# Nanobody mutations at the surface of a DUF4911 protein

The nanobody covered a mainly helical surface, with adjoining loops, on a DUF4911 domain-containing protein from unclassified Caudoviricetes.

Target sequence: MLEFKIKCVRGRRMYKLFSFLREVLYGRGVISSTVIDWELGEITLSIFAPGEEETLTEEIKQYCEQHSSLTFLS

Starting nanobody: EVQLVESGGGLVRAGGSLRLSCAASLRTFSSGIKTMGWFRQDPGKEREFVAAIFWGDGGTSYPDSVKGRFTISKDNARNAVYLQMNNLKPEDTAVYYCAVDLGGRSPSDDDVYWGQGTQVTVSS

Folding the sequences together gives this model.
């Protein structure tokens, strides 16, 4: 299971990020959970996607580079 | 193009309930909607997120301030969302705006559209 946290500017950028994450994960057979702290501008994402983890991580990182930095949980 | 029409706002006493509705215009195709949701705003402040629902799997998100009290739902056939607001408090007083995101994977804000707003006033 891959788990990481994304820090994002609050407001409509987080709303766009919510849409993006749901669309990327929807229909792929990926088991995931998304926990959003709208006050802190933090999204915690847990993904079980064997064989796709690096591809999904890179896609999410590239999206975030326009609005925020990506923070991994160690 | 997309036009959003909110309704259901009004005046209610603390502890009461209201149900907001928002329908997207016929120029919005149902296959284009990715996410709909609600924001609220006091004069002079930034809009605060209230609720969102993803069109694909029906997944929802709420801030802690409304979690357990507010419920968002959708009607795919009508391109509409609803916000059931229970146990209302004076701090819930705001103009409530419906929002729709058509872009999904796009990082651009250009495909997020807003309604005109509906006033919710909660008296103590």

Numbering ran sequentially along each chain, without an antibody scheme. The target's helical stretch from Arg12 to Tyr26 presented aromatic side chains among charged ones, with Trp38 in a neighbouring loop. All three binding loops of the nanobody (CDR1, CDR2 and CDR3) met this surface, as did part of its framework.

Every structure and every effect on binding was computed, not measured. Each design was made from, and compared with, the working design, meaning the best so far.

## p.Gly37Glu and p.Pro107Thr

Together, p.Gly37Glu in CDR1 and p.Pro107Thr in CDR3 were predicted to be severely damaging. Gly37 and Pro107 had made backbone hydrogen bonds to the target's Tyr15 and Arg13, respectively. No reliable complex emerged. Glutamate may have crowded Tyr15, or threonine loosened the loop, but their effects could not be separated.

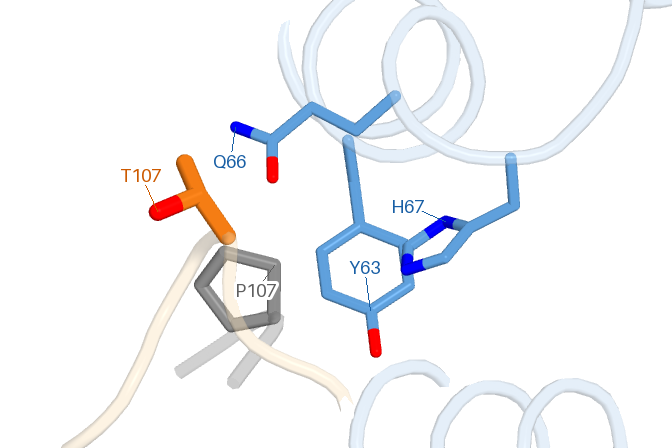
p.Pro107Thr, overlaid on the earlier pose near target Tyr63, Gln66 and His67, with the old side chain gray, the new one orange and target residues blue. The close-ups each come from a single predicted structure, whose polar contacts are dashed; the text follows the consensus of the predictions, so the two can differ.

## p.Asp57Ile

The p.Asp57Ile design was expected to be a weaker binder. In CDR2, Asp57 had formed a salt bridge with the target's Arg22 and rested against its Tyr26. Isoleucine could not supply the charge, which may explain why the nanobody's placement became uncertain.

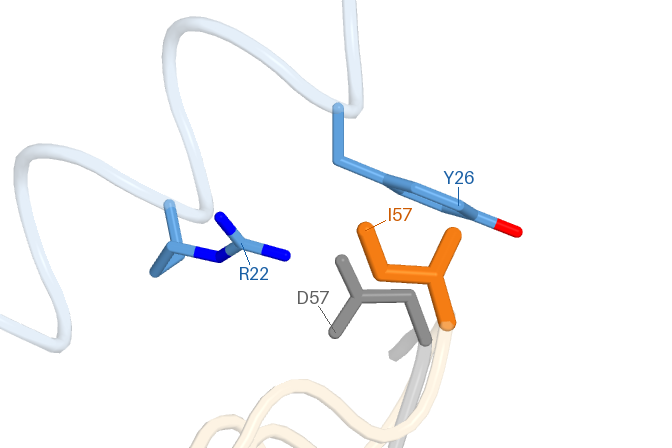
p.Asp57Ile beside target Arg22 and Tyr26.

## p.Thr35Val

With p.Thr35Val in CDR1, the nanobody was far less likely to bind, by the model. Thr35 had lain against the target's Tyr15 and Phe18, hydrogen-bonding to Ser19 and, through the backbone, to Tyr15. No dependable pose was found. Valine, nearly the same shape, probably gave up the hydroxyl without gaining any reach in return.

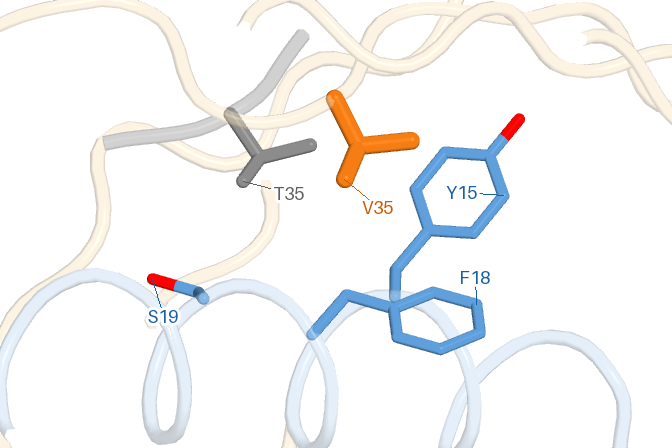
p.Thr35Val with target Tyr15, Phe18 and Ser19.

## p.Gly56Trp and p.Asp57Trp

Combining p.Gly56Trp and p.Asp57Trp in CDR2 gave a much poorer predicted binder. Gly56 had formed a backbone hydrogen bond with the target's Tyr26, next to the salt bridge from Asp57 to Arg22. The binding mode was unresolved; adjacent bulky rings, the missing charge or both could have been responsible.

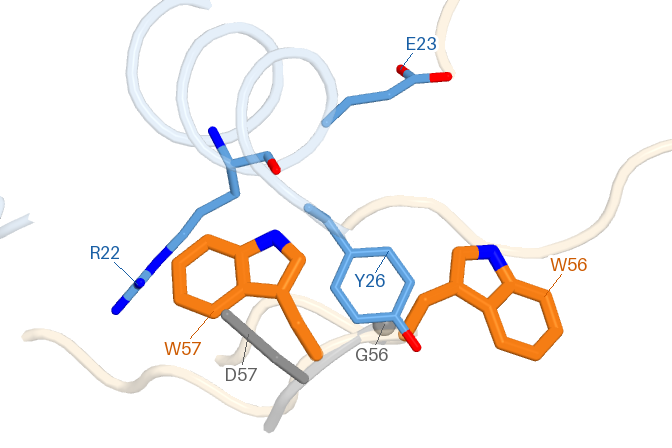
p.Gly56Trp and p.Asp57Trp, overlaid on the earlier pose near target Arg22, Glu23 and Tyr26.

## p.Asp57Glu

The p.Asp57Glu mutation was predicted to be damaging. Glutamate kept the negative charge that had paired with the target's Arg22, yet no trustworthy pose resulted. Its extra methylene may have misplaced the carboxylate, suggesting that length mattered as well as charge.

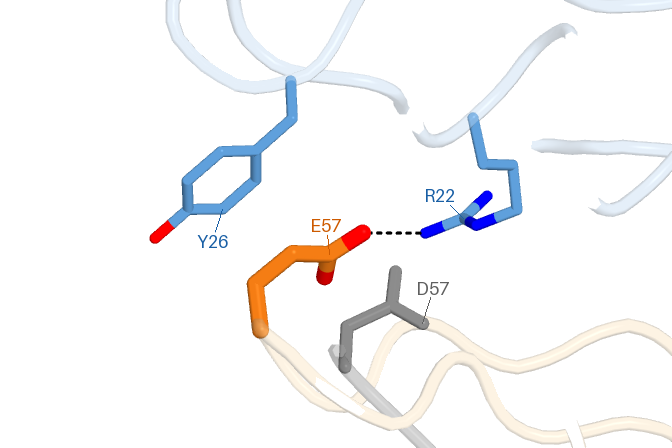
p.Asp57Glu next to target Arg22 and Tyr26.

## p.Asp101Gly and p.Pro107Ile

A far weaker binder was expected from p.Asp101Gly with p.Pro107Ile, both in CDR3. Asp101 had touched the target's Tyr15 and Lys16, forming a salt bridge with Lys16 and a hydrogen bond with Ser19. Glycine removed that side chain, while isoleucine replaced the rigid proline whose backbone had bonded to Arg13. The complex was poorly defined, and neither mutation could be blamed individually.

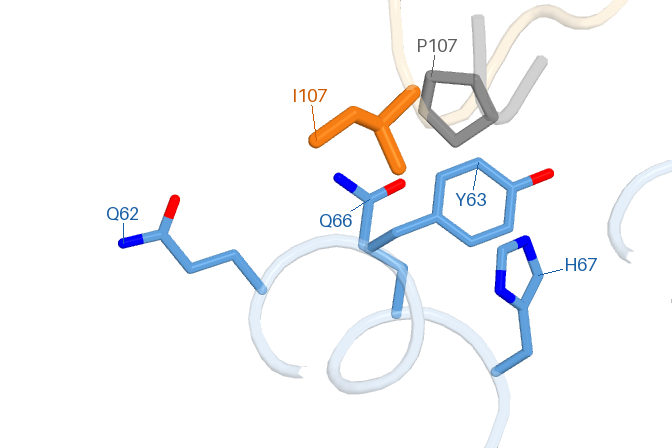
p.Pro107Ile, overlaid on the earlier pose near target Gln62, Tyr63, Gln66 and His67.

## p.Ser61Pro

By the model, p.Ser61Pro in CDR2 made binding less likely. Ser61 had sat against the target's Phe18 and hydrogen-bonded to its Trp38. Proline lacks both a hydroxyl and a backbone amide hydrogen, so it may have broken that bond or distorted the chain. Its contacts could not be established.

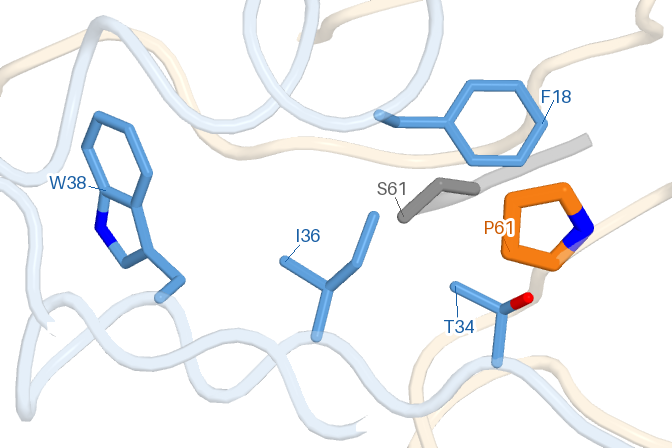
p.Ser61Pro among target Phe18, Thr34, Ile36 and Trp38.

## p.Asp57Ser

The p.Asp57Ser design was a markedly poorer predicted binder. Serine, though small and polar, could not replace the salt bridge to the target's Arg22 and offered little surface to Tyr26. No convincing complex formed. The substitutions at this position suggested a need for aspartate's particular combination of charge and shape.

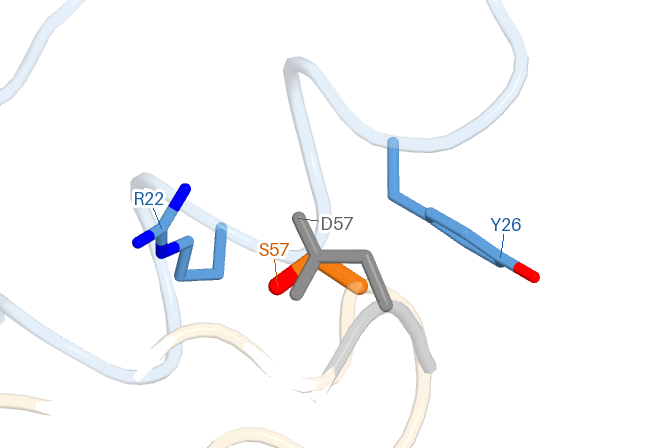
p.Asp57Ser, overlaid on the earlier pose near target Arg22 and Tyr26.

## p.Ala99Val and p.Asp109Trp

In CDR3, p.Ala99Val and p.Asp109Trp were predicted to be tolerated together, with little net change. Val99 still lay against the target's Tyr15 but lacked alanine's backbone hydrogen bond. Trp109 retained contact with Arg12 while giving up aspartate's salt bridges to Arg12 and Arg13.

Elsewhere, the nanobody's Asp111 lost its salt bridge to the target's Lys16, and an unfavorable approach of framework Glu48 to target Glu39 disappeared. That relief and the larger nonpolar surfaces may have offset the losses. The starting nanobody remained the working design.

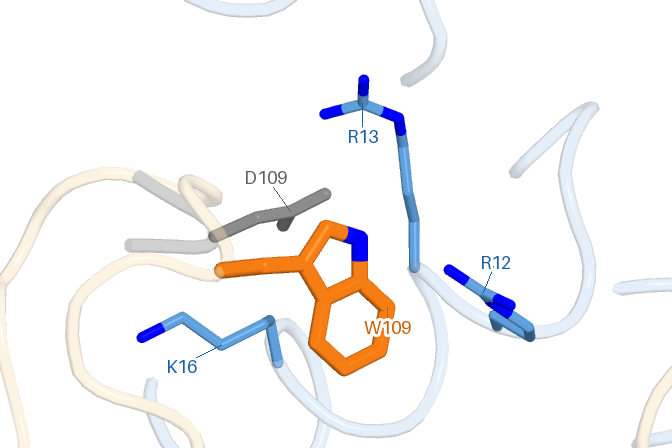
p.Asp109Trp with target Arg12, Arg13 and Lys16.

## p.Phe54Leu

For p.Phe54Leu in CDR2, the predicted damage was large. The ring of Phe54 had nestled among the target's Phe18, Arg22, Glu23 and Tyr26. Leucine kept the hydrophobic character but probably could not fill the space as the broad, flat ring had. The pose became unreliable.

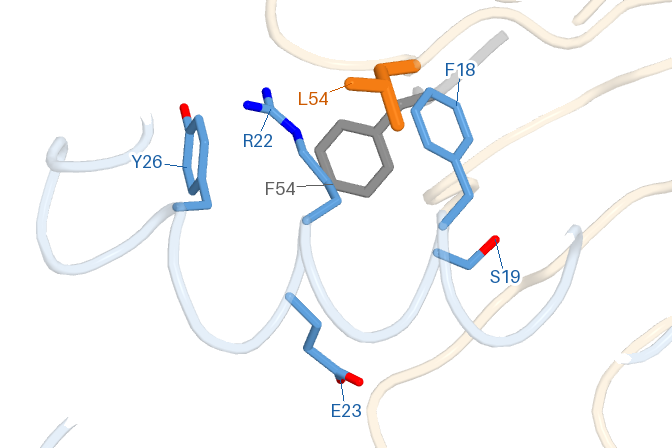
p.Phe54Leu among target Phe18, Ser19, Arg22, Glu23 and Tyr26.

## p.Asp101Phe

The nanobody carrying p.Asp101Phe was expected to be a much weaker binder. A large nonpolar ring replaced the carboxylate that had engaged the target's Lys16 and Ser19. The model could not place this design with confidence, consistent with a site that needed a compact, charged partner.

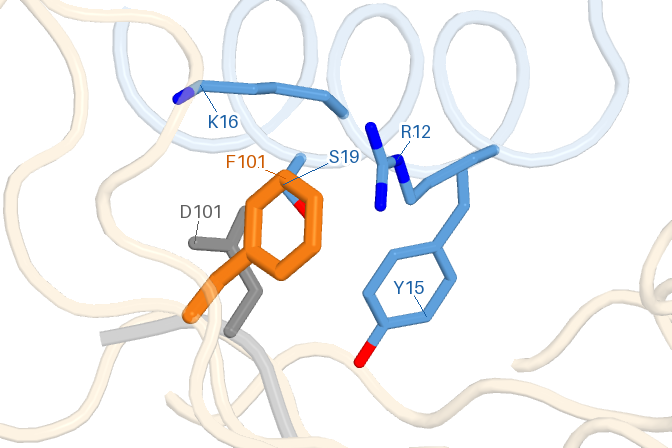
p.Asp101Phe near target Arg12, Tyr15, Lys16 and Ser19.

## p.Gly56Pro

The p.Gly56Pro mutation was predicted to be advantageous. Glycine's backbone hydrogen bond to the target's Tyr26 gave way to packing of the proline ring against the same residue. Proline may also have stiffened CDR2 in a suitable shape, without tryptophan's bulk and with Asp57 left intact. This became the working design.

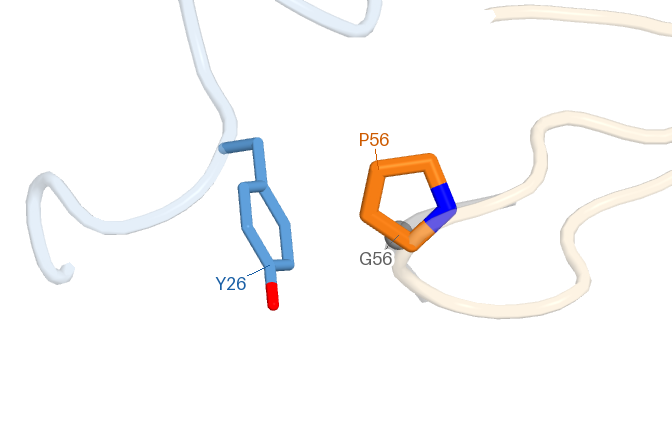
p.Gly56Pro beside target Tyr26.

## p.Thr35Leu

Adding p.Thr35Leu gave a better predicted binder. Leu35 packed against the target's Tyr15, Phe18 and Ser19, without threonine's hydrogen bonds. On the nanobody, Ala52 also eased away from target Tyr15, Phe54 left Phe18, and Pro107 lost its backbone bond to Arg13.

Leucine reaches farther than valine and may have buried enough aromatic surface to repay these losses, although valine had been tried before Pro56 was present. The working design now carried Leu35 and Pro56.

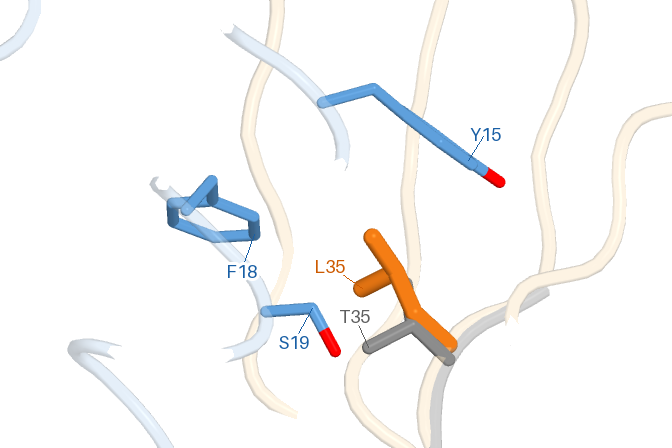
p.Thr35Leu with target Tyr15, Phe18 and Ser19.

## p.Asp101Phe and p.Asp110Arg

Binding was far less likely, by the model, with p.Asp101Phe and p.Asp110Arg in CDR3. Asp101 had still been bonded to the target's Lys16 and Ser19, whereas Asp110 had no persistent target contact. No credible pose was obtained. Given its earlier result, Phe101 could have accounted for the decline, leaving the effect of Arg110 unknown.

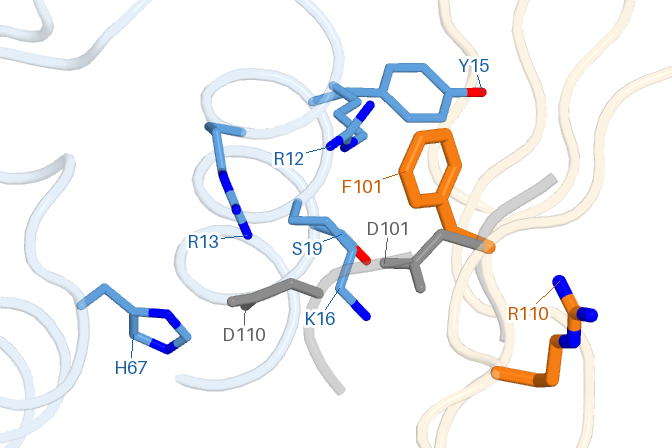
p.Asp101Phe and p.Asp110Arg, overlaid on the earlier pose near target Arg12, Arg13, Tyr15, Lys16, Ser19 and His67.

## p.Ala52Ser

In CDR2, p.Ala52Ser was predicted to be highly damaging. Ala52 had only grazed the target's Tyr15 and Phe18, yet serine left the complex ill defined. A hydroxyl may have suited these aromatic surroundings poorly, but such light contacts did not explain the size of the effect.

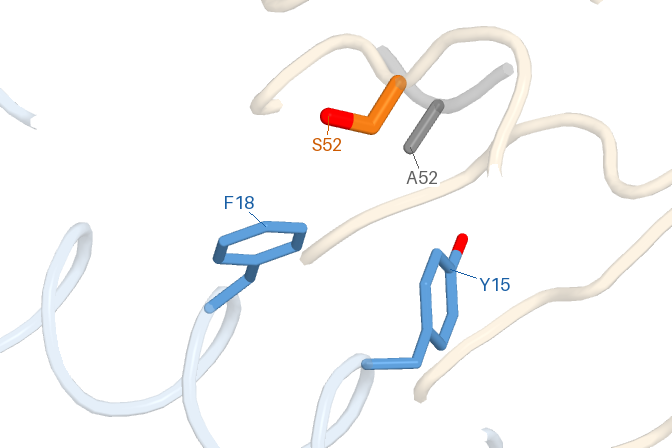
p.Ala52Ser near target Tyr15 and Phe18.

## p.Val112Ala

Shortening a CDR3 side chain with p.Val112Ala produced a far poorer predicted binder. Val112 had pressed against the target's Tyr15 and Lys16. Alanine probably left a gap beside the tyrosine ring and the lysine's hydrocarbon stem, though the pose was too uncertain to confirm this.

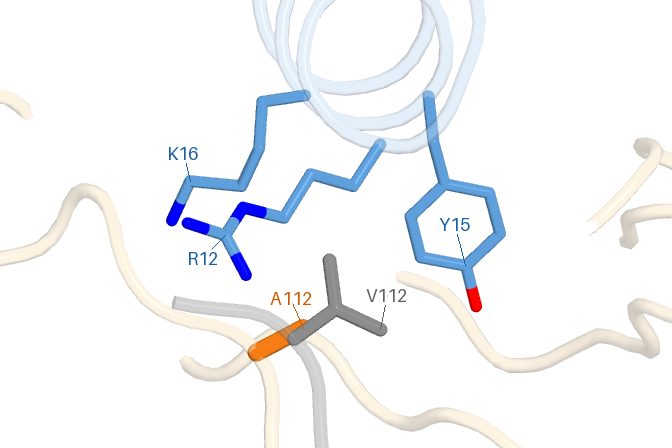
p.Val112Ala with target Arg12, Tyr15 and Lys16.

## p.Gly59Phe and p.Val112Ile

The design with p.Gly59Phe in CDR2 and p.Val112Ile in CDR3 was expected to be a stronger binder. Gly59 had scarcely reached the target's Arg22, whereas Phe59 packed against both Arg22 and Phe18. Ile112 kept valine's contacts with Tyr15 and Lys16 and extended to Arg12. Both plausibly filled unused space, but their contributions were not isolated. The pair entered the working design.

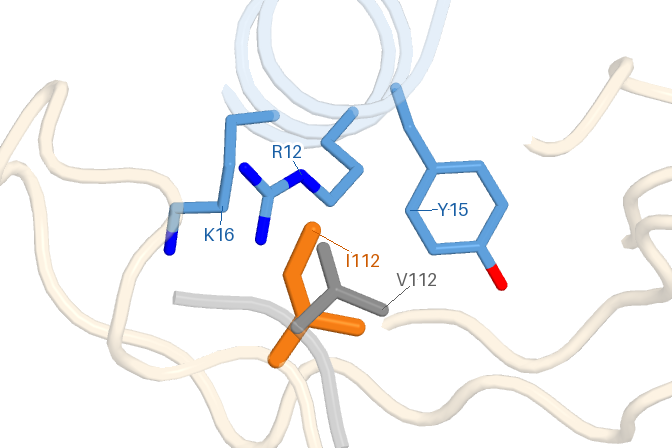
p.Val112Ile with target Arg12, Tyr15 and Lys16.

## The assembled complex

The best design combined p.Thr35Leu, p.Gly56Pro, p.Gly59Phe and p.Val112Ile. It was a far better predicted binder than the starting nanobody, with a confidently modelled interface.

Final nanobody: EVQLVESGGGLVRAGGSLRLSCAASLRTFSSGIKLMGWFRQDPGKEREFVAAIFWPDGFTSYPDSVKGRFTISKDNARNAVYLQMNNLKPEDTAVYYCAVDLGGRSPSDDDIYWGQGTQVTVSS

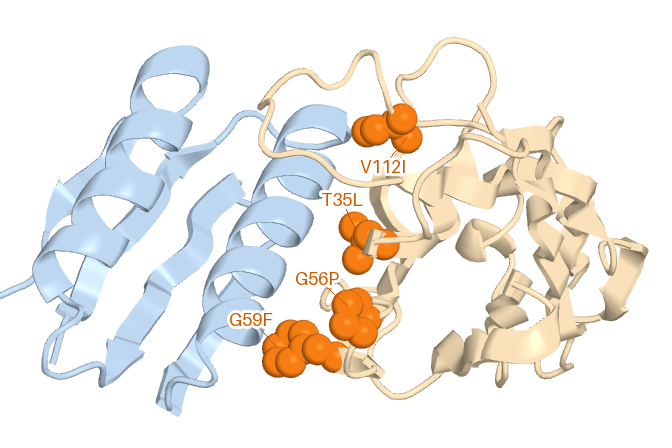
The whole final complex, with the target pale blue, the nanobody pale orange and side chains that differ from the start as orange spheres.

## What the target wanted from a binder

The predictions favored close nonpolar packing along the target's helical face. On the nanobody, this meant leucine at 35 against Tyr15 and Phe18, phenylalanine at 54 against Arg22, Glu23 and Tyr26, and proline at 56 against Tyr26. Phenylalanine at 59 and isoleucine at 112 were favored as a pair.

They also favored keeping the nanobody's aspartates at 57, for target Arg22, and at 101, for target Lys16 and Ser19, along with serine at 61 for target Trp38 and alanine at 52. Salt bridges from nanobody Lys34 to target Glu23, and from Arg105 to Glu59, persisted but were not tested. The charge at 109 appeared dispensable, at least alongside Val99.

The changes to avoid, by the model, were smaller side chains at 54 or 112, valine at 35, serine at 52, proline at 61, and replacement of Asp57 or Asp101. Even conservative substitutions could be costly, so the predictions favored matching side-chain length and shape as well as chemistry.